How can a small helical protein grip a surface that mixes greasy side chains, charged groups and exposed backbone? Nonpolar patches reward burial, but every polar group that loses its water needs a new partner. Here an 81-residue minibinder faces that problem on a dinitrogenase iron-molybdenum cofactor biosynthesis domain-containing protein from Mobiluncus.

Target: MDMKLDIRSRNVATGELMNAAEEAQWLRNQLAPHAPAPTQALVVAVNVDGTTVGGGLGRAREIAVASVTPDGKLSQWRVEGVGWDVWHDQGPHGSHHGRIVSFMRENQVSVVVSGHAGPPMVRTLLKLGILPVLGVGGDAQDAARSAAAEYREMLAQSAG

Starting binder: SSSFFFALENMSDALIHLYVALSKFLRKFFKKNPIDVEGQRKFRILMYRIILKLANNGEDVDEDEDTKEFLKLLKEAVKKQ

This is the structural model for those sequences.
Amino acid sequence: MDMKLDIRSRNVATGELMNAAEEAQWLRNQLAPHAPAPTQALVVAVNVDGTTVGGGLGRAREIAVASVTPDGKLSQWRVEGVGWDVWHDQGPHGSHHGRIVSFMRENQVSVVVSGHAGPPMVRTLLKLGILPVLGVGGDAQDAARSAAAEYREMLAQSAG
Amino acid sequence: SSSFFFALENMSDALIHLYVALSKFLRKFFKKNPIDVEGQRKFRILMYRIILKLANNGEDVDEDEDTKEFLKLLKEAVKKQ
């Protein structure tokens, strides 16, 4: 196979490849305004289907929101009816993304858990400094705890 | 070192599409081969490492230990069903 896929990290302003120190600093700059202090709980949003992780984020009917402490304790689990399945089918696509963005910002979400999401939604979440944890199934509360751990692990590695 | 999500945000749409495609694969795989959330996390962590290696340097992943472990875990999950 040849090299027709160039996936290496690039500086968005110059197009030049970043070294490791530049990448680490850029990541901290993108996440720092959104990342809680290491001692604070993370807010996790989970696309839910009853007690399990739901499928497509853009068509979610309900989102669970919870806090996860640095030691992995889940609290303040509440389920919000969002009806995004209806909005997905009715309006301009930008209006639908706007509602999802507003929900995430209003709830100070750092991590989103879902079965899947489309590439435009992933791009949007990343722009907001929100970690999209996809491919997830099973118990929603377990998934929230696991995703919070993934977030913290990712930040620790990028700081090194 | 670079984190997986730094690489995704600054990389071509191809990387974002790869992440989405692999995540869809894993979702379907876990429905057919049920494992708990922590087992699922092991697959995702390996996937992140593999994608990050591709993003950082186009590193050769065909003999990579994370790739070998990912494939081993897939085979083990199928056999246990």

All structures and binding outcomes here are computed predictions, not measurements. Each mutant is compared with the parent, the best design so far, and its substitutions are kept only if it scores above it. Residues belong to the binder unless marked as the target's.

## Mutant 1

Q: F4 has no steady contact, M11 touches target R8 and S9, and V37 rests on target D142, A143 and S146. What does F4V+M11S+V37R do?

A: Predicted binding is reduced. R37 adds hydrogen bonds to the backbone of target G137 and D139, but S11 loses its partners and the binder shifts, breaking backbone bonds elsewhere. Those losses may outweigh the gain.

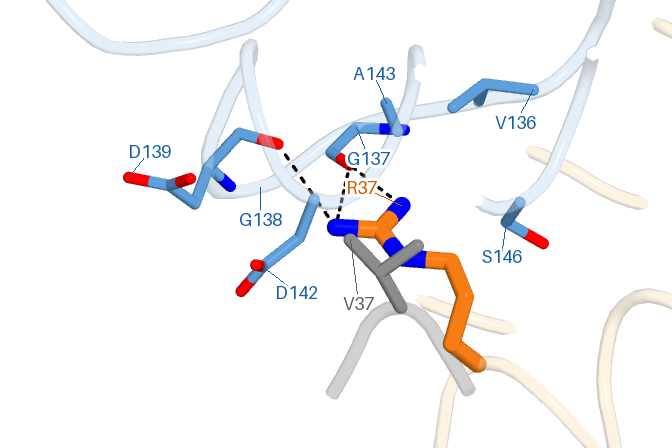
V37R near target G137, D139 and D142, with the old side chain gray, the new orange and target residues blue. Only one of the repeated predictions is pictured each time, with dashes for its possible hydrogen bonds; the discussion ignores those that don't recur across predictions.

## Mutant 2

Q: S3, in helix 1, has no regular partner. Does S3N matter?

A: It scores above the parent and is kept. The binder shifts, but N3 only grazes target E23 and L27, so contacts hardly explain why.

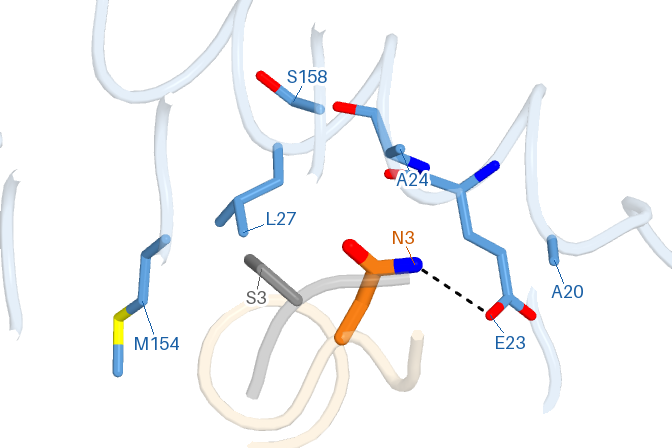
S3N near target E23 and L27.

## Mutant 3

Q: F5 lies against target L126, L131, P132 and M154, S23 against target L134, and V37 against target D142, A143 and S146. How does F5I+S23N+V37I fare?

A: The predicted loss is large. I5 leaves the nonpolar patch, I37 loses target S146, and N23 keeps its contact. Lost burial may contribute, though no substitution is isolated.

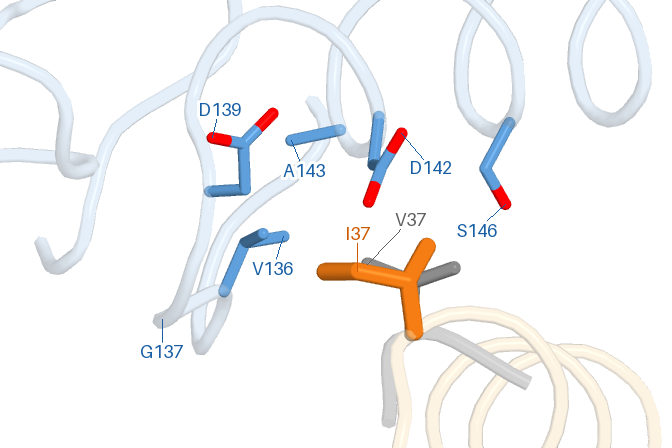
V37I beside target D142, A143 and S146.

## Mutant 4

Q: Y48, in helix 3, hydrogen-bonds to target E150 and leans on target M154. What about Y48R?

A: Predicted affinity is lower, even though R48 forms a salt bridge with target E150 and still touches the methionine. A ring probably suits this partly nonpolar spot better.

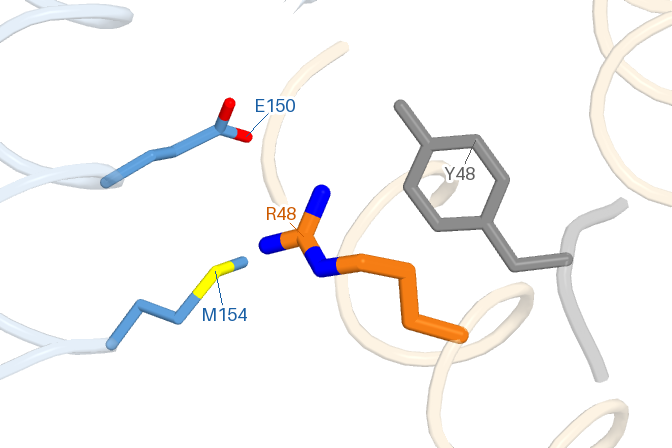
Y48R beside target E150 and M154.

## Mutant 5

Q: F6 touches target W26, L8 meets target L126, and L26 brushes target G135. What follows from F6Y+L8F+L26V?

A: It scores far below the parent. No reliable placement emerges, so there are no contacts to interpret.

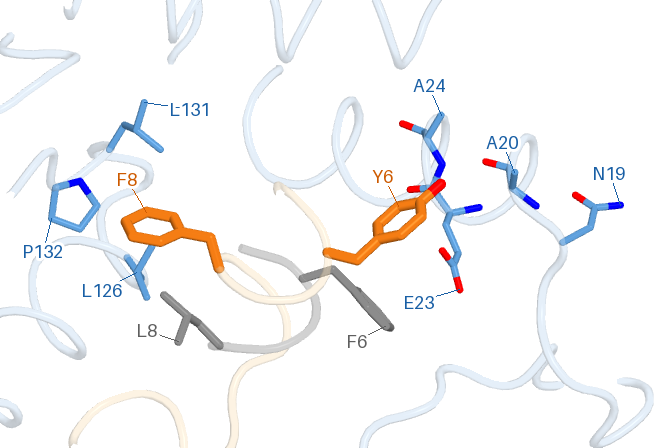
F6Y+L8F laid onto the parent's pose, near target E23, L126 and P132.

## Mutant 6

Q: R27, in helix 2, bonds to the backbone of target V53, G54 and V136. V37 touches target D142, A143 and S146, while N57 is free. What does R27G+V37F+N57G do?

A: Predicted binding is essentially unchanged. G27 gives up those bonds, F37 keeps valine's partners, and R41 gains a bond to target S146. Gains in the shifted pose may offset the losses.

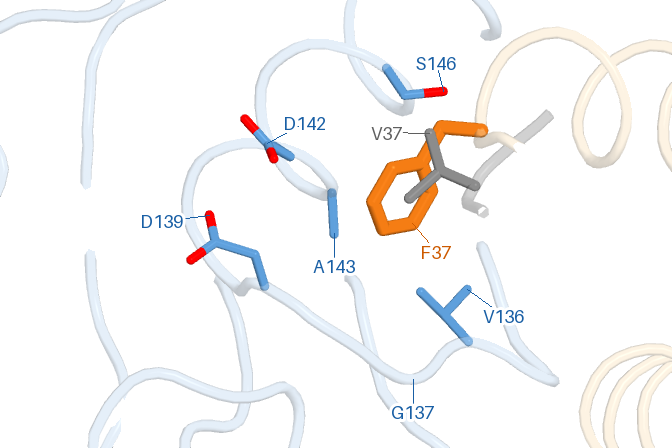
V37F beside target D142, A143 and S146.

## Mutant 7

Q: I16, in helix 2, sits against target P119, V122 and R123. E38 skims target S146, and N57 is free. How does I16L+E38R+N57V compare?

A: It is predicted to bind worse. L16 loses target R123, and neither R38 nor V57 holds a contact. Y19 also loses its bond to target L134, suggesting a looser fit.

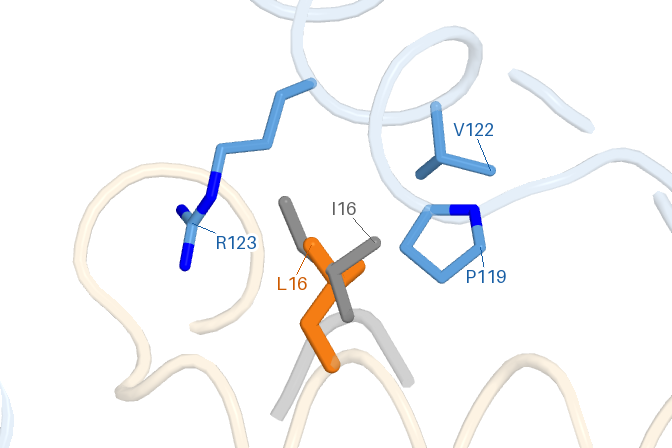
I16L beside target P119, V122 and R123.

## Mutant 8

Q: F5 covers the patch around target L131, L15 has no steady partner, and Y19 bonds to the backbone of target P132 and L134. What about F5L+L15W+Y19V?

A: Predicted affinity is much lower. In a shifted pose, W15 reaches target W26, L126 and nearby residues, but L5 disengages and V19 has no hydroxyl to offer. New packing apparently fails to compensate.

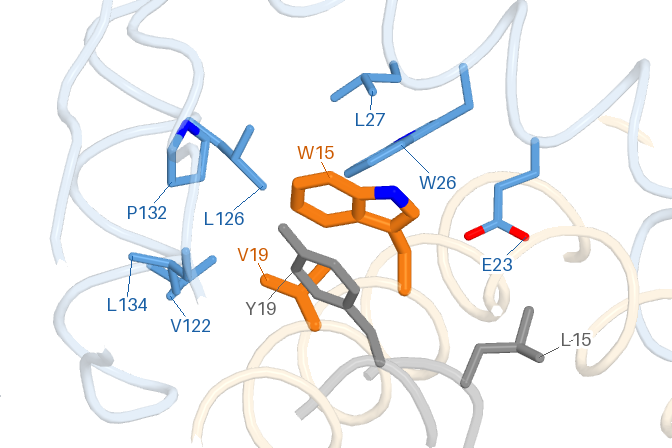
L15W+Y19V near target W26, P132 and L134, with the parent laid onto the new pose.

## Mutant 9

Q: N56, in helix 3, makes no lasting contact. Does N56R matter?

A: It brings a predicted loss. R56 only brushes target R8, L17 and E23, while the binder moves and R41 loses target A149. The cause is unclear.

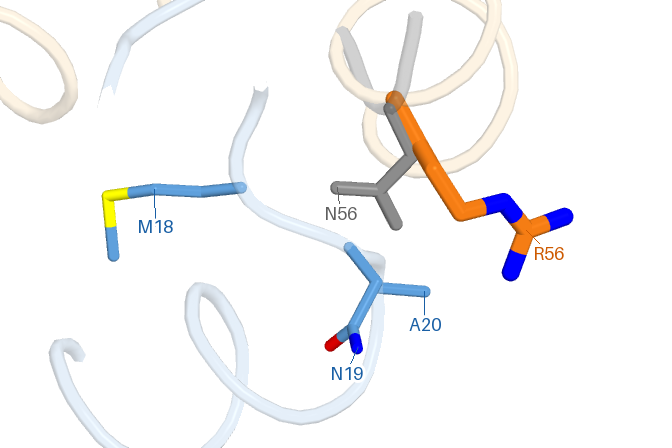
N56R near target M18, N19 and A20, with the parent laid onto the new pose.

## Mutant 10

Q: F5 covers its nonpolar patch, D13 forms a salt bridge with target R123, and Y19 bonds to target backbone. What does F5I+D13Q+Y19W do?

A: It scores below the parent. I5 disengages and neutral Q13 loses the bridge. W19 takes over target L126, L131 and P132 without tyrosine's bonds. Any of these changes could contribute.

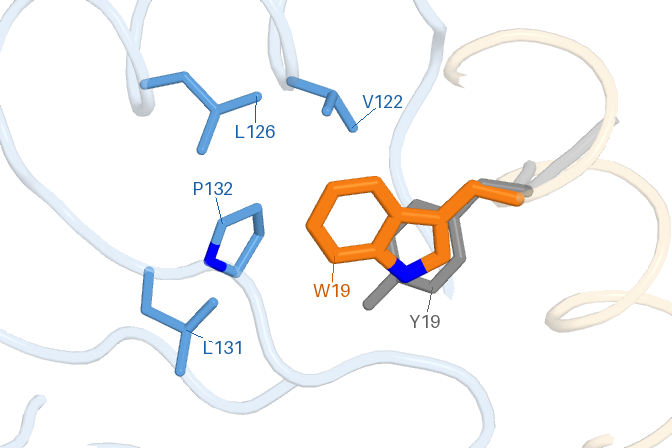
Y19W near target L126, L131 and P132, with the parent laid onto the new pose.

## Mutant 11

Q: F5 touches target L126, L131, P132 and M154. How does F5L fare alone?

A: Predicted binding is reduced. L5 retains only target L131 and M154, so leucine seems too small to span the patch.

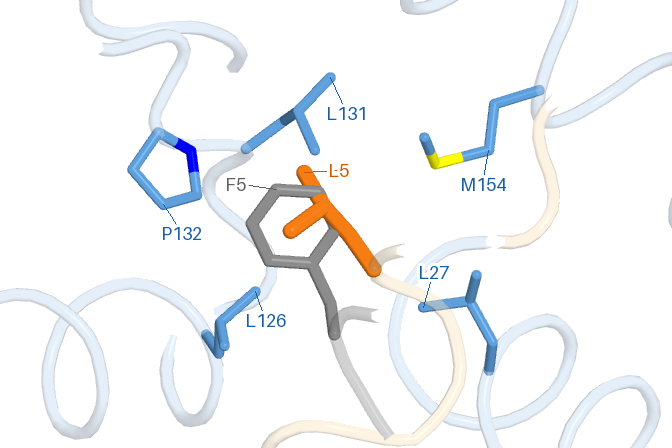
F5L among target L126, L131, P132 and M154.

## Mutant 12

Q: R27 bonds to the backbone of target V53, G54 and V136. What follows from R27K?

A: A large predicted loss follows. K27 keeps the charge but loses target V53, and Y19 loses its bond to target L134. Since glycine is tolerated here in mutant 6, lost bonds alone cannot explain the drop.

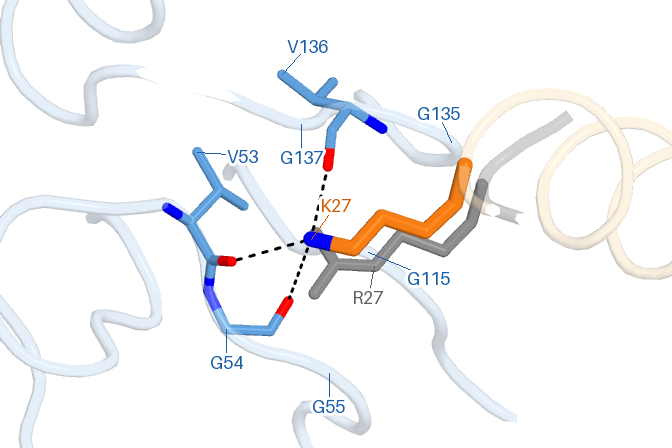
R27K beside target V53, G54 and V136.

## Mutant 13

Q: E9 touches target W26, H17 touches target P119, and V37 meets target D142, A143 and S146. How does E9A+H17K+V37R compare?

A: It is predicted to bind better and becomes the parent. The binder shifts: A9 and M11 make backbone hydrogen bonds with target K127 and R123 respectively, and F5 reaches target Y151 and L155. K17 keeps its partner, while R37 bonds to the backbone of target G137 and D139. Mutant 1 has those arginine bonds too, so they do not guarantee a gain.

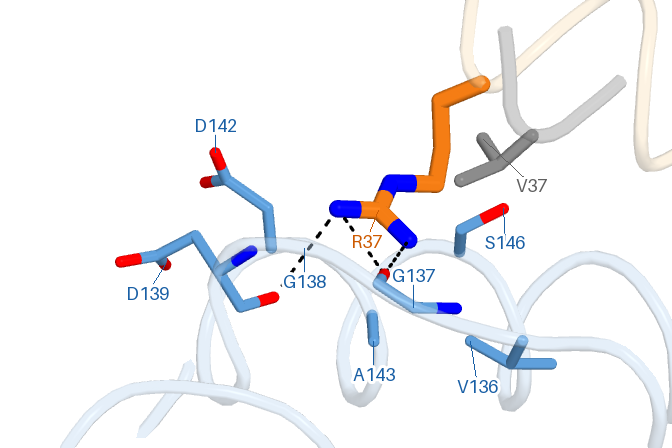
V37R beside target G137, D139 and D142.

## Mutant 14

Q: F5 now meets target G129, Y151 and L155. I16 rests on target P119, V122 and R123, and R44 pairs with target E150. What about F5M+I16L+R44N?

A: Predicted affinity is about the same. M5 spreads from target L126 to Y151, L16 keeps isoleucine's partners, and N44 trades the salt bridge for a hydrogen bond. Flexible methionine may stand in for the ring.

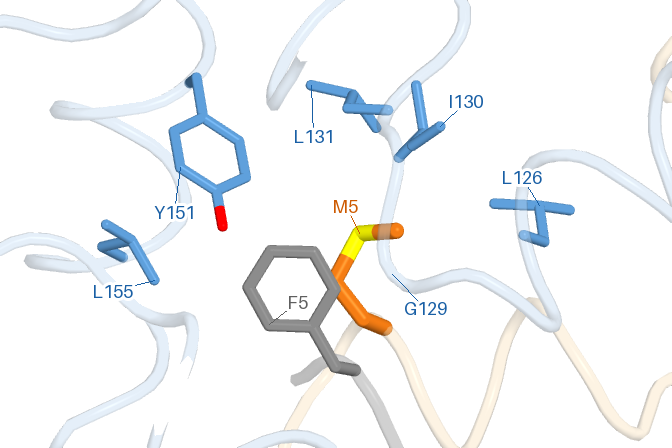
F5M among target L126, L131 and Y151.

## Mutant 15

Q: N10 grazes target K127, D13 pairs with target R123, and F30 skims target G135. What does N10I+D13Q+F30I do?

A: Predicted binding is sharply reduced. No new side chain makes firm contact, the salt bridge disappears, and F4 and F5 lose packing as the binder shifts. The charge pair may help position it.

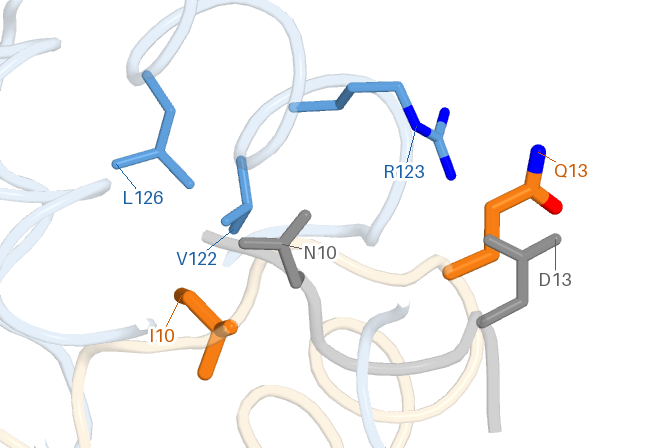
N10I+D13Q near target R123 and L126, with the parent laid onto the new pose.

## Mutant 16

Q: F4 lies on target M154 and S158, F6 is free, and Y19 bonds to the backbone of target P132. How does F4M+F6E+Y19F fare?

A: It scores below the parent. F19 keeps its packing but lacks the bonding hydroxyl, M4 moves to target Q30, and E6 finds no partner. Both the missing bond and displacement of helix 1 could matter.

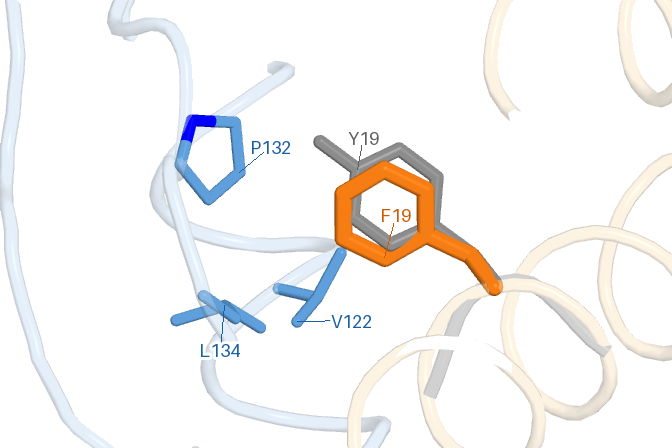
Y19F near target V122, P132 and L134, with the parent laid onto the new pose.

## Mutant 17

Q: F4 lies on target M154 and S158, R27 now just rests against target G115, H116 and G135, and N56 is free. What about F4M+R27G+N56R?

A: Predicted binding is improved, and all three are kept. M4 holds the same partners, G27 makes scant contact and R56 none. F5 gains target L126 and I130, and F6 gains target L27. Better seating of helix 1 is a plausible reason, but no single substitution earns the credit.

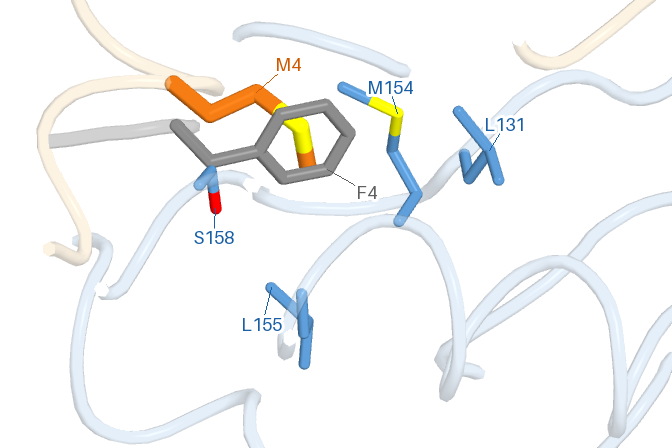
F4M beside target M154 and S158.

## What the target wants

Mutant 17 is the best design and is predicted to bind far better than the start. It carries S3N+F4M+E9A+H17K+R27G+V37R+N56R.

Final binder: SSNMFFALANMSDALIKLYVALSKFLGKFFKKNPIDREGQRKFRILMYRIILKLARNGEDVDEDEDTKEFLKLLKEAVKKQ

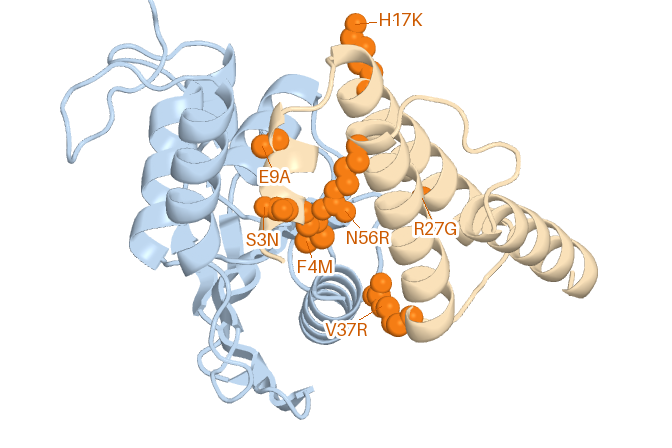
The final complex, with the target pale blue, the binder pale orange and side chains that differ from the start as orange spheres.

In helix 1, the predictions favor a nonpolar face of M4, F5, F6, L8 and A9. Position 5 needs enough reach to cover target L126, L131 and Y151, which phenylalanine and perhaps methionine supply.

In helix 2, they favor an acid at 13 for target R123, aliphatic side chains at 16 and 20 for target P119 and V122, and tyrosine at 19 for the backbone of target P132. In helix 3, R37 reaches target backbone and D142, while R41, R44 and Y48 gather around target E150. Most of these preferences rest on modelled contacts and combined substitutions.

The clearest things to avoid are leucine at 5, arginine at 48 and lysine at 27, each a predicted loss alone. Context still matters: N56R also scores below its parent alone, yet is present in the best design.